# Fitting a minibinder to a Gp6-like head-tail connector protein

The binder covers a mostly helical surface of a bacterial Gp6-like head-tail connector protein, where nonpolar side chains lie among charged ones beside a loop. Nothing here has been tested at the bench: structures and binding outcomes alike are computed.

Target sequence: MSVIKLAVAKGYLDVIHNADDAKLQALLDGAEDEAAQYMNKALDDLSTDDGLPGSVVLGVMLLLQAAYQATPDDAEKLRRAAEVKLAPYRCGWGA

Starting binder, 63 residues: MNENFLNNIIDIMKELGLIDPKSGKYSPKVLKLISIVILRYFDNKVSIEELREFIKEKAEEMQ

Modelled complex:
Amino acid sequence: MSVIKLAVAKGYLDVIHNADDAKLQALLDGAEDEAAQYMNKALDDLSTDDGLPGSVVLGVMLLLQAAYQATPDDAEKLRRAAEVKLAPYRCGWGA
Amino acid sequence: MNENFLNNIIDIMKELGLIDPKSGKYSPKVLKLISIVILRYFDNKVSIEELREFIKEKAEEMQ
Repeated sequence: MSVIKLAVAKGYLDVIHNADDAKLQALLDGAEDEAAQYMNKALDDLSTDDGLPGSVVLGVMLLLQAAYQATPDDAEKLRRAAEVKLAPYRCGWGA
Repeated sequence: MNENFLNNIIDIMKELGLIDPKSGKYSPKVLKLISIVILRYFDNKVSIEELREFIKEKAEEMQ
């Protein structure tokens, strides 16, 4: 189960069929968990009535793309970019 | 890669009307455009002007 809707993830990845829905949901859940671990913050704590901040959604989408369809080289680039975008949300860490 | 590169992408997209500056949310198409720009220029030195021209061109192609 994920905070970001599967339909949003499919739109981002340009997936128009349903054949991979179970796989995509699992990868989306993993990407959200990875982002939450990086930020040391649950996505639900960042969510408002309007949903997650766009920067957090972007970070999760980059991690998902890295897992689902990217070449190894592109995956490294996407993951590094995701960390940069998520870094402002990190909390509880030293100075 | 640094935070300024990614912020520059977002700022340019706001200037071009691709992102509502009041929203703080991104559509799936906008998210995809951001990823395309990231992959194109990751770890590359690029001017703001070159970024703007690339983003503008890619946004038009995606219509």

Each design is made from the best sequence so far, which we call the parent sequence.

## Proline 28 to arginine

Problem: Is binding preserved when we change proline 28 to arginine?

Solution: Yes, predicted binding is essentially preserved. In the binder's second helix, Pro28 touches target Val8 and Gly11. Arginine keeps only Gly11, but new contacts elsewhere, including hydrogen bonds to the target backbone, may compensate. The parent sequence stays.

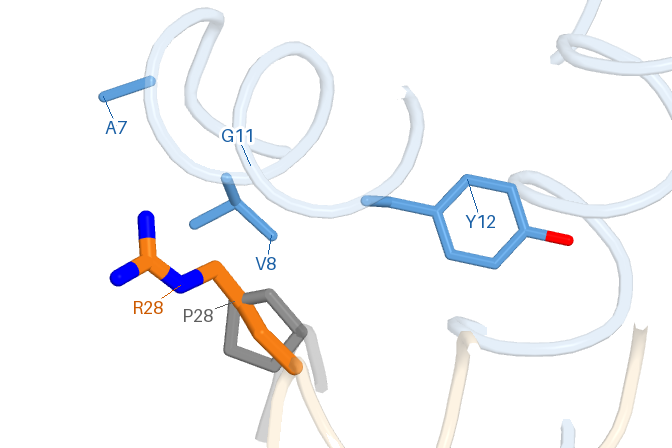
Proline 28 to arginine, with the old side chain gray, the new one orange, and target Val8, Gly11 and Tyr12 blue. Throughout, dashed lines are the polar contacts of just the one model drawn; only those that persist from model to model count as bonds in the text.

## Serine 35 to aspartate

Problem: After changing serine 35 to aspartate, does the binder hold on as well?

Solution: No, it is predicted to hold on less well. This second-helix position still touches target Tyr12 and adds a hydrogen bond to Gln65. Partly burying a charge may cost more than that bond repays. We keep serine.

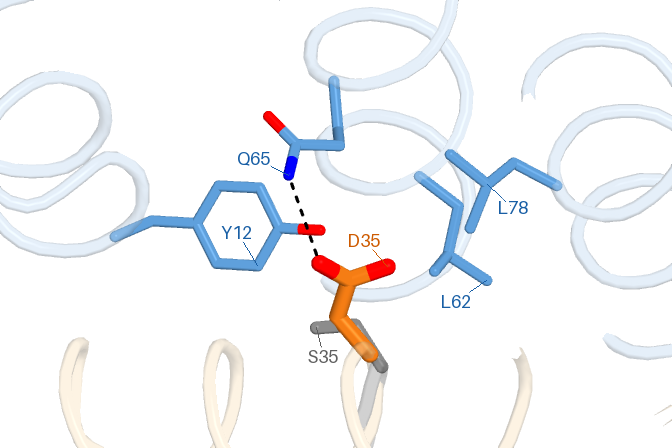
Serine 35 to aspartate, near target Tyr12 and Gln65.

## Isoleucine 34 to glutamine and leucine 39 to lysine

Problem: What does changing isoleucine 34 to glutamine and leucine 39 to lysine do?

Solution: It weakens predicted binding. In the second helix, Gln34 still meets target Leu58, but Lys39 gives up leucine's contacts with target Asp74, Lys77 and Leu78 and only grazes Gln65 and Gln69. The binder also shifts. Lost nonpolar packing is a plausible cause, though we cannot separate the changes. Neither is kept.

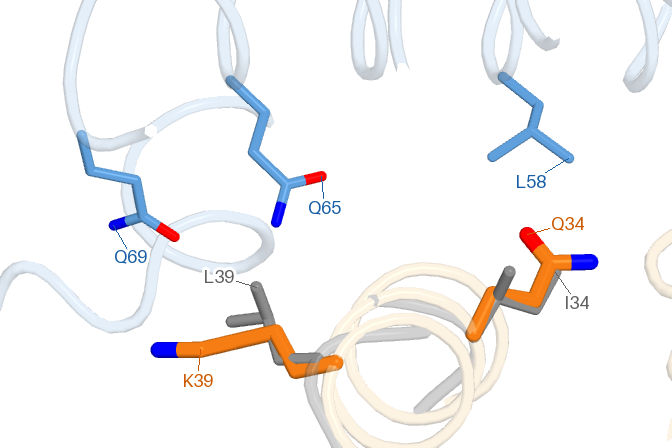
Isoleucine 34 to glutamine and leucine 39 to lysine, with the old binder overlaid on the new pose, near target Leu58, Gln65 and Gln69.

## Leucine 31 to methionine

Problem: Is complex formation favored or disfavored by changing leucine 31 to methionine?

Solution: Strongly favored, in the prediction. From the second helix, Leu31 rests against target Tyr12 and Leu58. Methionine keeps both and also reaches Val57 and Met61, suggesting that its longer, flexible chain fills this hydrophobic patch more fully. Met31 enters the parent sequence.

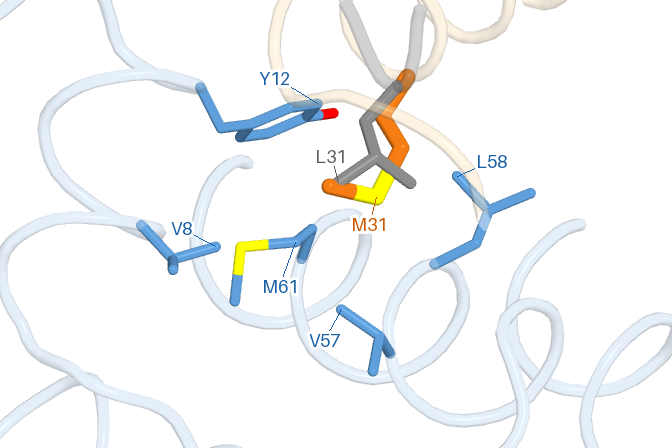
Leucine 31 to methionine, among target Tyr12, Val57, Leu58 and Met61.

## Serine 35 to leucine

Problem: Were we to change serine 35 to leucine, how would the binder fare?

Solution: It is expected to fare far worse than the parent sequence. Leucine trades target Tyr12 for Gln65 and Leu78, while binder Lys32 gains a salt bridge to target Asp14. Since aspartate also scores a loss here, the site may prefer a small residue. Serine stays.

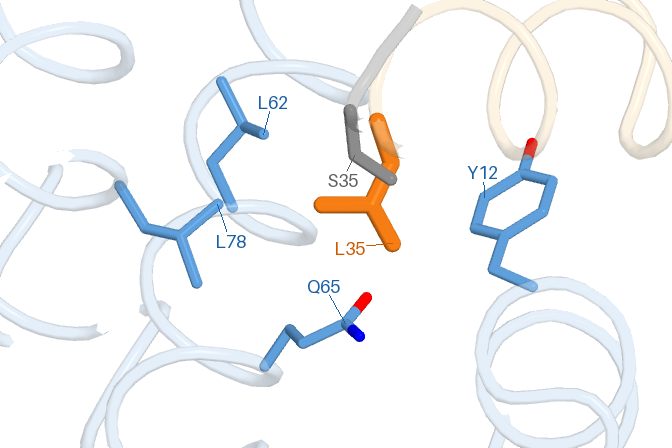
Serine 35 to leucine, near target Tyr12, Gln65 and Leu78.

## Methionine 1 to lysine and methionine 31 to valine

Problem: Is binding preserved on changing methionine 1 to lysine and methionine 31 to valine?

Solution: No, computed binding is reduced. At the binder's tip, Met1 only brushes target Val84, and lysine finds no lasting partner. Val31 retains target Tyr12, Leu58 and Met61 but misses Val57. Shorter reach may be responsible, although neither change is tested alone. Both are dropped.

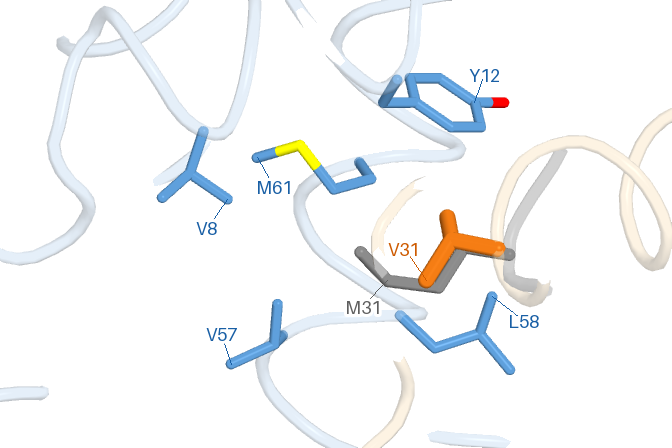
Methionine 31 to valine, among target Tyr12, Val57, Leu58 and Met61.

## Lysine 32 to histidine

Problem: Does the binder hold on as well once we change lysine 32 to histidine?

Solution: Yes, about as well, by prediction. Lys32, in the second helix, lies against target Tyr12 and hydrogen-bonds to Gln69. Histidine instead bonds to the backbone of Tyr12, apparently a fair exchange. The parent sequence retains lysine.

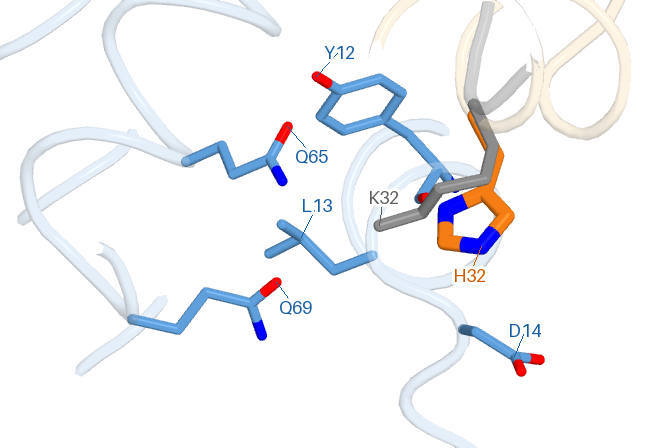
Lysine 32 to histidine, near target Tyr12, Asp14 and Gln69.

## Methionine 31 to glycine

Problem: What does changing methionine 31 to glycine do to binding?

Solution: It greatly weakens predicted binding. Glycine has no side chain to offer target Tyr12, Val57, Leu58 and Met61, and the binder can no longer be placed reliably. We may be removing an anchor and loosening the helix too. Methionine stays.

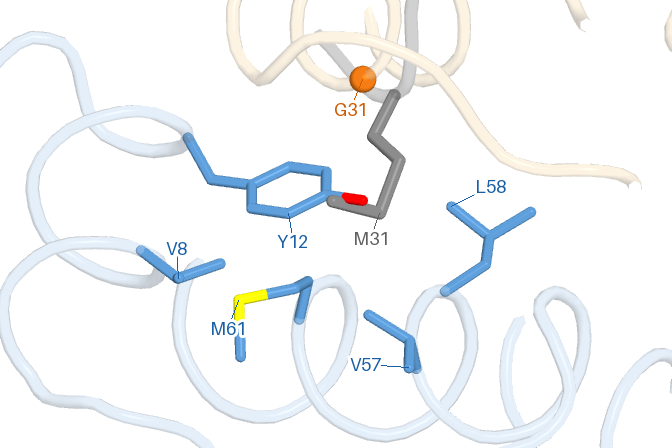
Methionine 31 to glycine, with target Tyr12, Val57, Leu58 and Met61.

## Proline 28 to isoleucine

Problem: Does changing proline 28 to isoleucine favor or disfavor the complex?

Solution: It favors the modelled complex. In this parent sequence, proline touches only target Gly11, whereas isoleucine spans Val8, Gly11 and Tyr12. Its branched side chain plausibly covers the space left open by the target's glycine. Binder Lys32 also gains a salt bridge to target Asp14. We carry Ile28 forward.

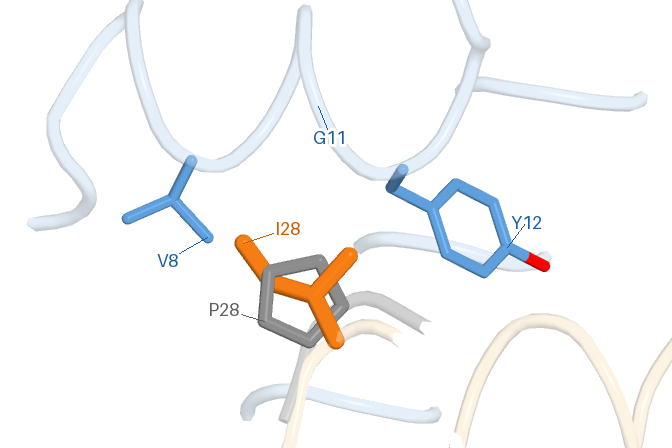
Proline 28 to isoleucine, beside target Val8, Gly11 and Tyr12.

## Isoleucine 38 to valine

Problem: How would the binder fare if we changed isoleucine 38 to valine?

Solution: It is expected to be on par with the parent sequence. Shortening this second-helix residue loses target Leu62 but keeps Ala81, so the Leu62 contact seems dispensable. Isoleucine remains.

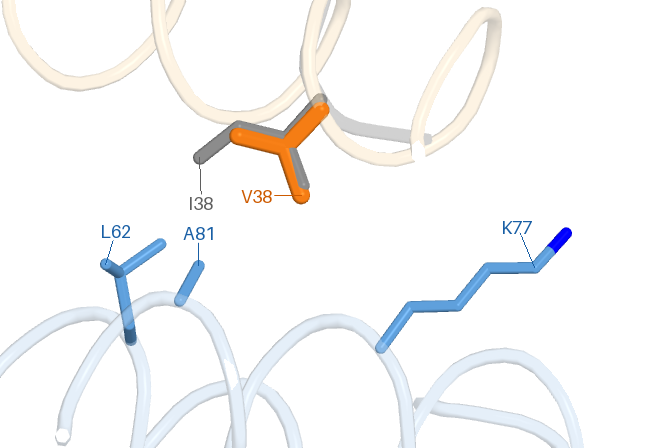
Isoleucine 38 to valine, near target Leu62, Lys77 and Ala81.

## Leucine 6 to tyrosine and isoleucine 28 to leucine

Problem: Is binding maintained when we change leucine 6 to tyrosine and isoleucine 28 to leucine?

Solution: No, predicted binding falls sharply. In the first helix, Tyr6 keeps target Ala81 and Val84 but loses Lys85. Leu28 touches the same residues as isoleucine, while binder Met31 loses target Met61. The new shapes may disturb the fit, but either change could be responsible. We take neither.

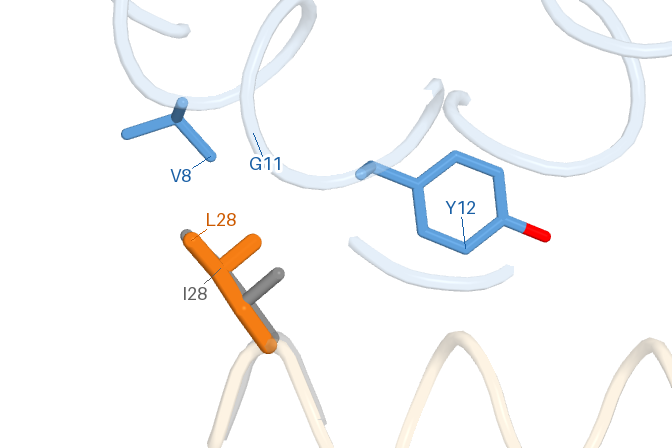
Isoleucine 28 to leucine, beside target Val8, Gly11 and Tyr12.

## Leucine 6 to tryptophan

Problem: Does the binder grip as well after changing leucine 6 to tryptophan?

Solution: No, its predicted grip is weaker. Tryptophan keeps target Ala81, Val84 and Lys85 and adds Leu58, while binder Met1 loses target Arg80. The bulky ring may fit awkwardly: touching more residues need not mean packing better. Leucine stays.

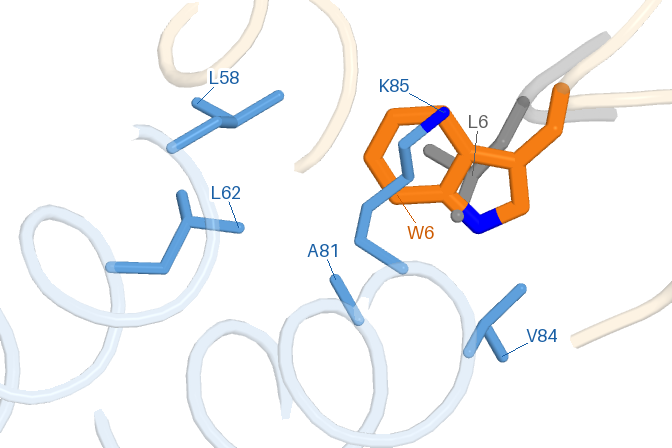
Leucine 6 to tryptophan, near target Leu58, Ala81, Val84 and Lys85.

## Lysine 32 to aspartate

Problem: What happens to binding when we change lysine 32 to aspartate?

Solution: Computed binding becomes much weaker. Lysine lies against target Tyr12 and pairs with Asp14, whereas aspartate leaves the binder's placement uncertain. Repulsion from Asp14 is a reasonable inference, and it fits the earlier tolerance of histidine, which is mostly neutral. We keep lysine.

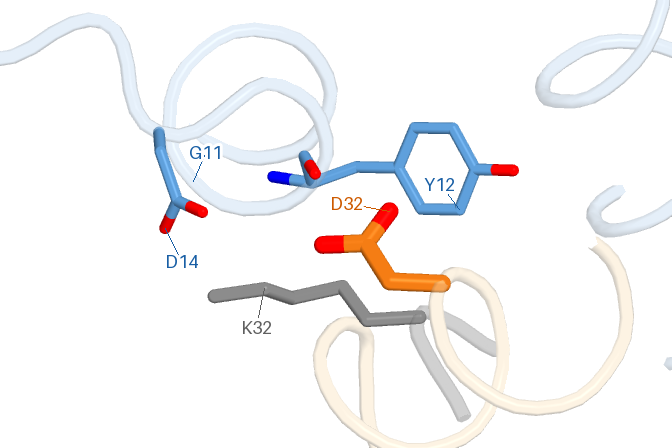
Lysine 32 to aspartate, overlaid on the parent sequence's pose, near target Tyr12 and Asp14.

## Tyrosine 26 to phenylalanine

Problem: Is complex formation helped or hindered by changing tyrosine 26 to phenylalanine?

Solution: Neither, as the prediction is about the same. From a binder loop, either ring rests on target Gly54 and Leu58, suggesting that the hydroxyl contributes little. Tyrosine remains.

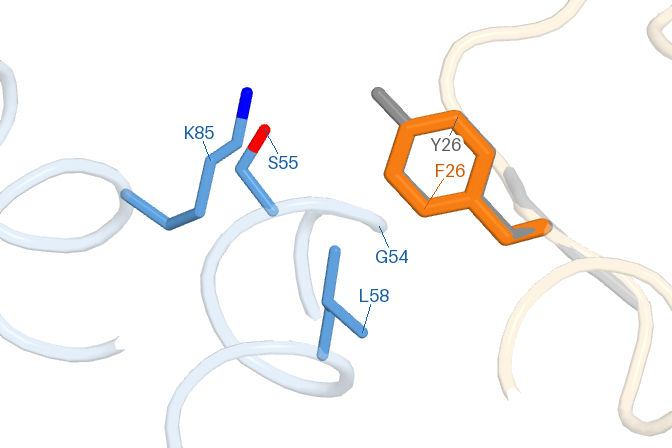
Tyrosine 26 to phenylalanine, beside target Gly54 and Leu58.

## Methionine 31 to phenylalanine

Problem: Were we to change methionine 31 to phenylalanine, how would the design compare?

Solution: It is predicted to be far worse than the parent sequence. The ring keeps target Tyr12, Leu58 and Met61 but exchanges Val57 for Leu62. Binder Ile28 loses target Val8, and binder Lys25 loses its hydrogen bond to target Leu52, although binder Ser35 gains one to target Gln65. A rigid ring may unseat its neighbors where methionine can bend. Methionine stays.

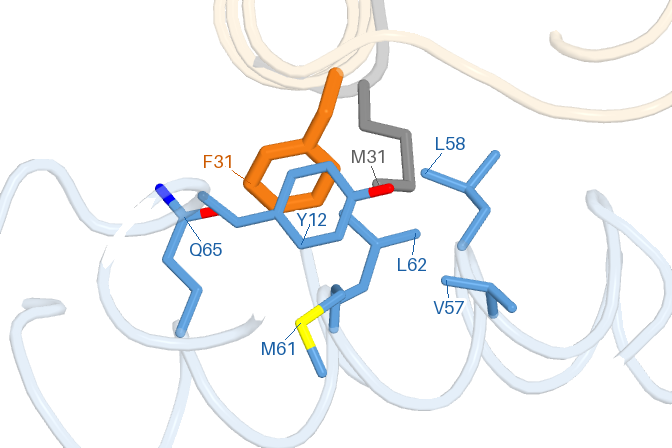
Methionine 31 to phenylalanine, among target Tyr12, Val57, Leu58, Met61 and Leu62.

## Leucine 6 to methionine and aspartate 43 to glycine

Problem: Is binding preserved on changing leucine 6 to methionine and aspartate 43 to glycine?

Solution: Preserved and improved, in the prediction. Met6 meets target Ala81, Val84 and Lys85 just as leucine does, and loop position 43 has no stable contact before or after. Binder Ile38 gains target Lys77 and binder Phe42 gains target Ala81, while binder Met1 and Leu39 lose packing against target Arg80 and Lys77, respectively. These exchanges do not clearly explain the gain or assign it to either change. Both enter the parent sequence.

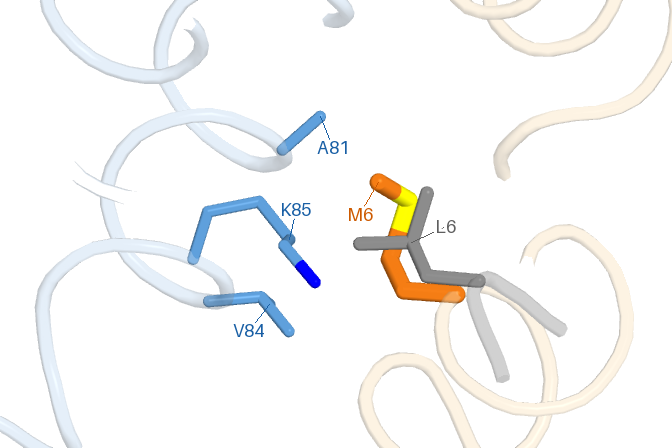
Leucine 6 to methionine, beside target Ala81, Val84 and Lys85.

## Glutamate 3 to glutamine and isoleucine 38 to valine

Problem: Does the binder hold on as well after changing glutamate 3 to glutamine and isoleucine 38 to valine?

Solution: Yes, its computed hold is much the same. Position 3, in the first helix, only skims target Val84, charged or not. Val38 keeps target Lys77 and Ala81 and again gives up Leu62, seemingly at little cost. The parent sequence stands.

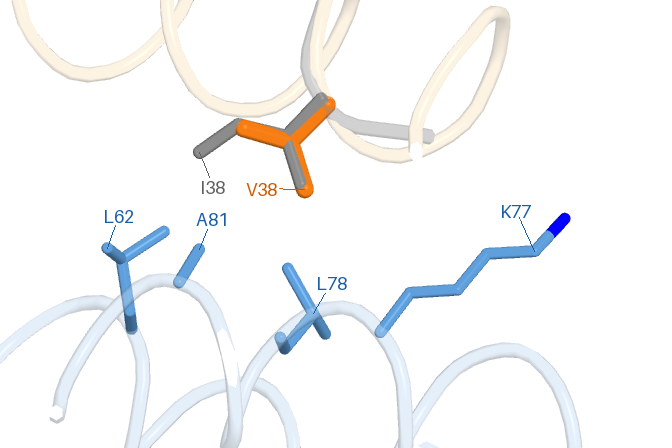
Isoleucine 38 to valine, near target Leu62, Lys77, Leu78 and Ala81.

## What this target wants from a binder

The best design overall: MNENFMNNIIDIMKELGLIDPKSGKYSIKVMKLISIVILRYFGNKVSIEELREFIKEKAEEMQ

It carries leucine 6 to methionine, proline 28 to isoleucine, leucine 31 to methionine and aspartate 43 to glycine. It is predicted to bind far better than the starting binder, with a confidently modelled interface.

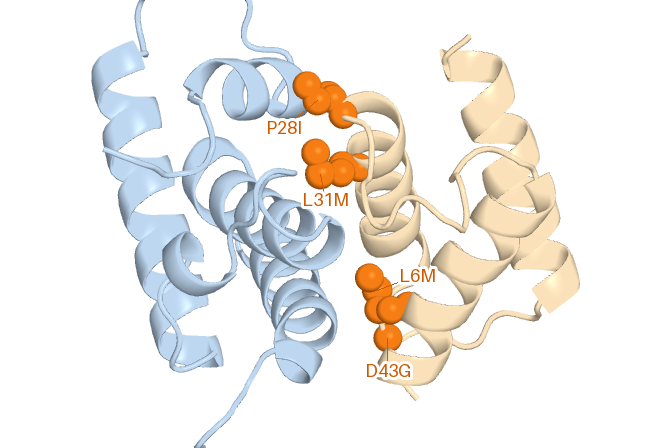
The whole final complex, with the target pale blue, the binder pale orange and side chains that differ from the start as orange spheres.

The predictions favor a long, flexible, nonpolar side chain at binder position 31, where methionine reaches target Tyr12, Val57, Leu58 and Met61. Nearby, they favor isoleucine at 28 over target Val8 and Gly11, a small serine at 35, and lysine at 32 near target Asp14, with histidine tolerated. Against target Ala81, Val84 and Lys85, position 6 appears to suit leucine or methionine, the latter tested only alongside Gly43.

Binder Ile34, Ile38, Leu39 and Phe42 extend the nonpolar face, and valine also serves at 38. In the binder's loop, Gly24 and Lys25 hydrogen-bond to the target backbone, while tyrosine or phenylalanine at 26 covers target Gly54 and Leu58.

The predictions discourage aspartate at 32 or 35, leucine at 35, glycine at 31, aromatic bulk at 6 or 31, and making 34 and 39 polar together. On this surface, they reward a side chain's fit more than its size.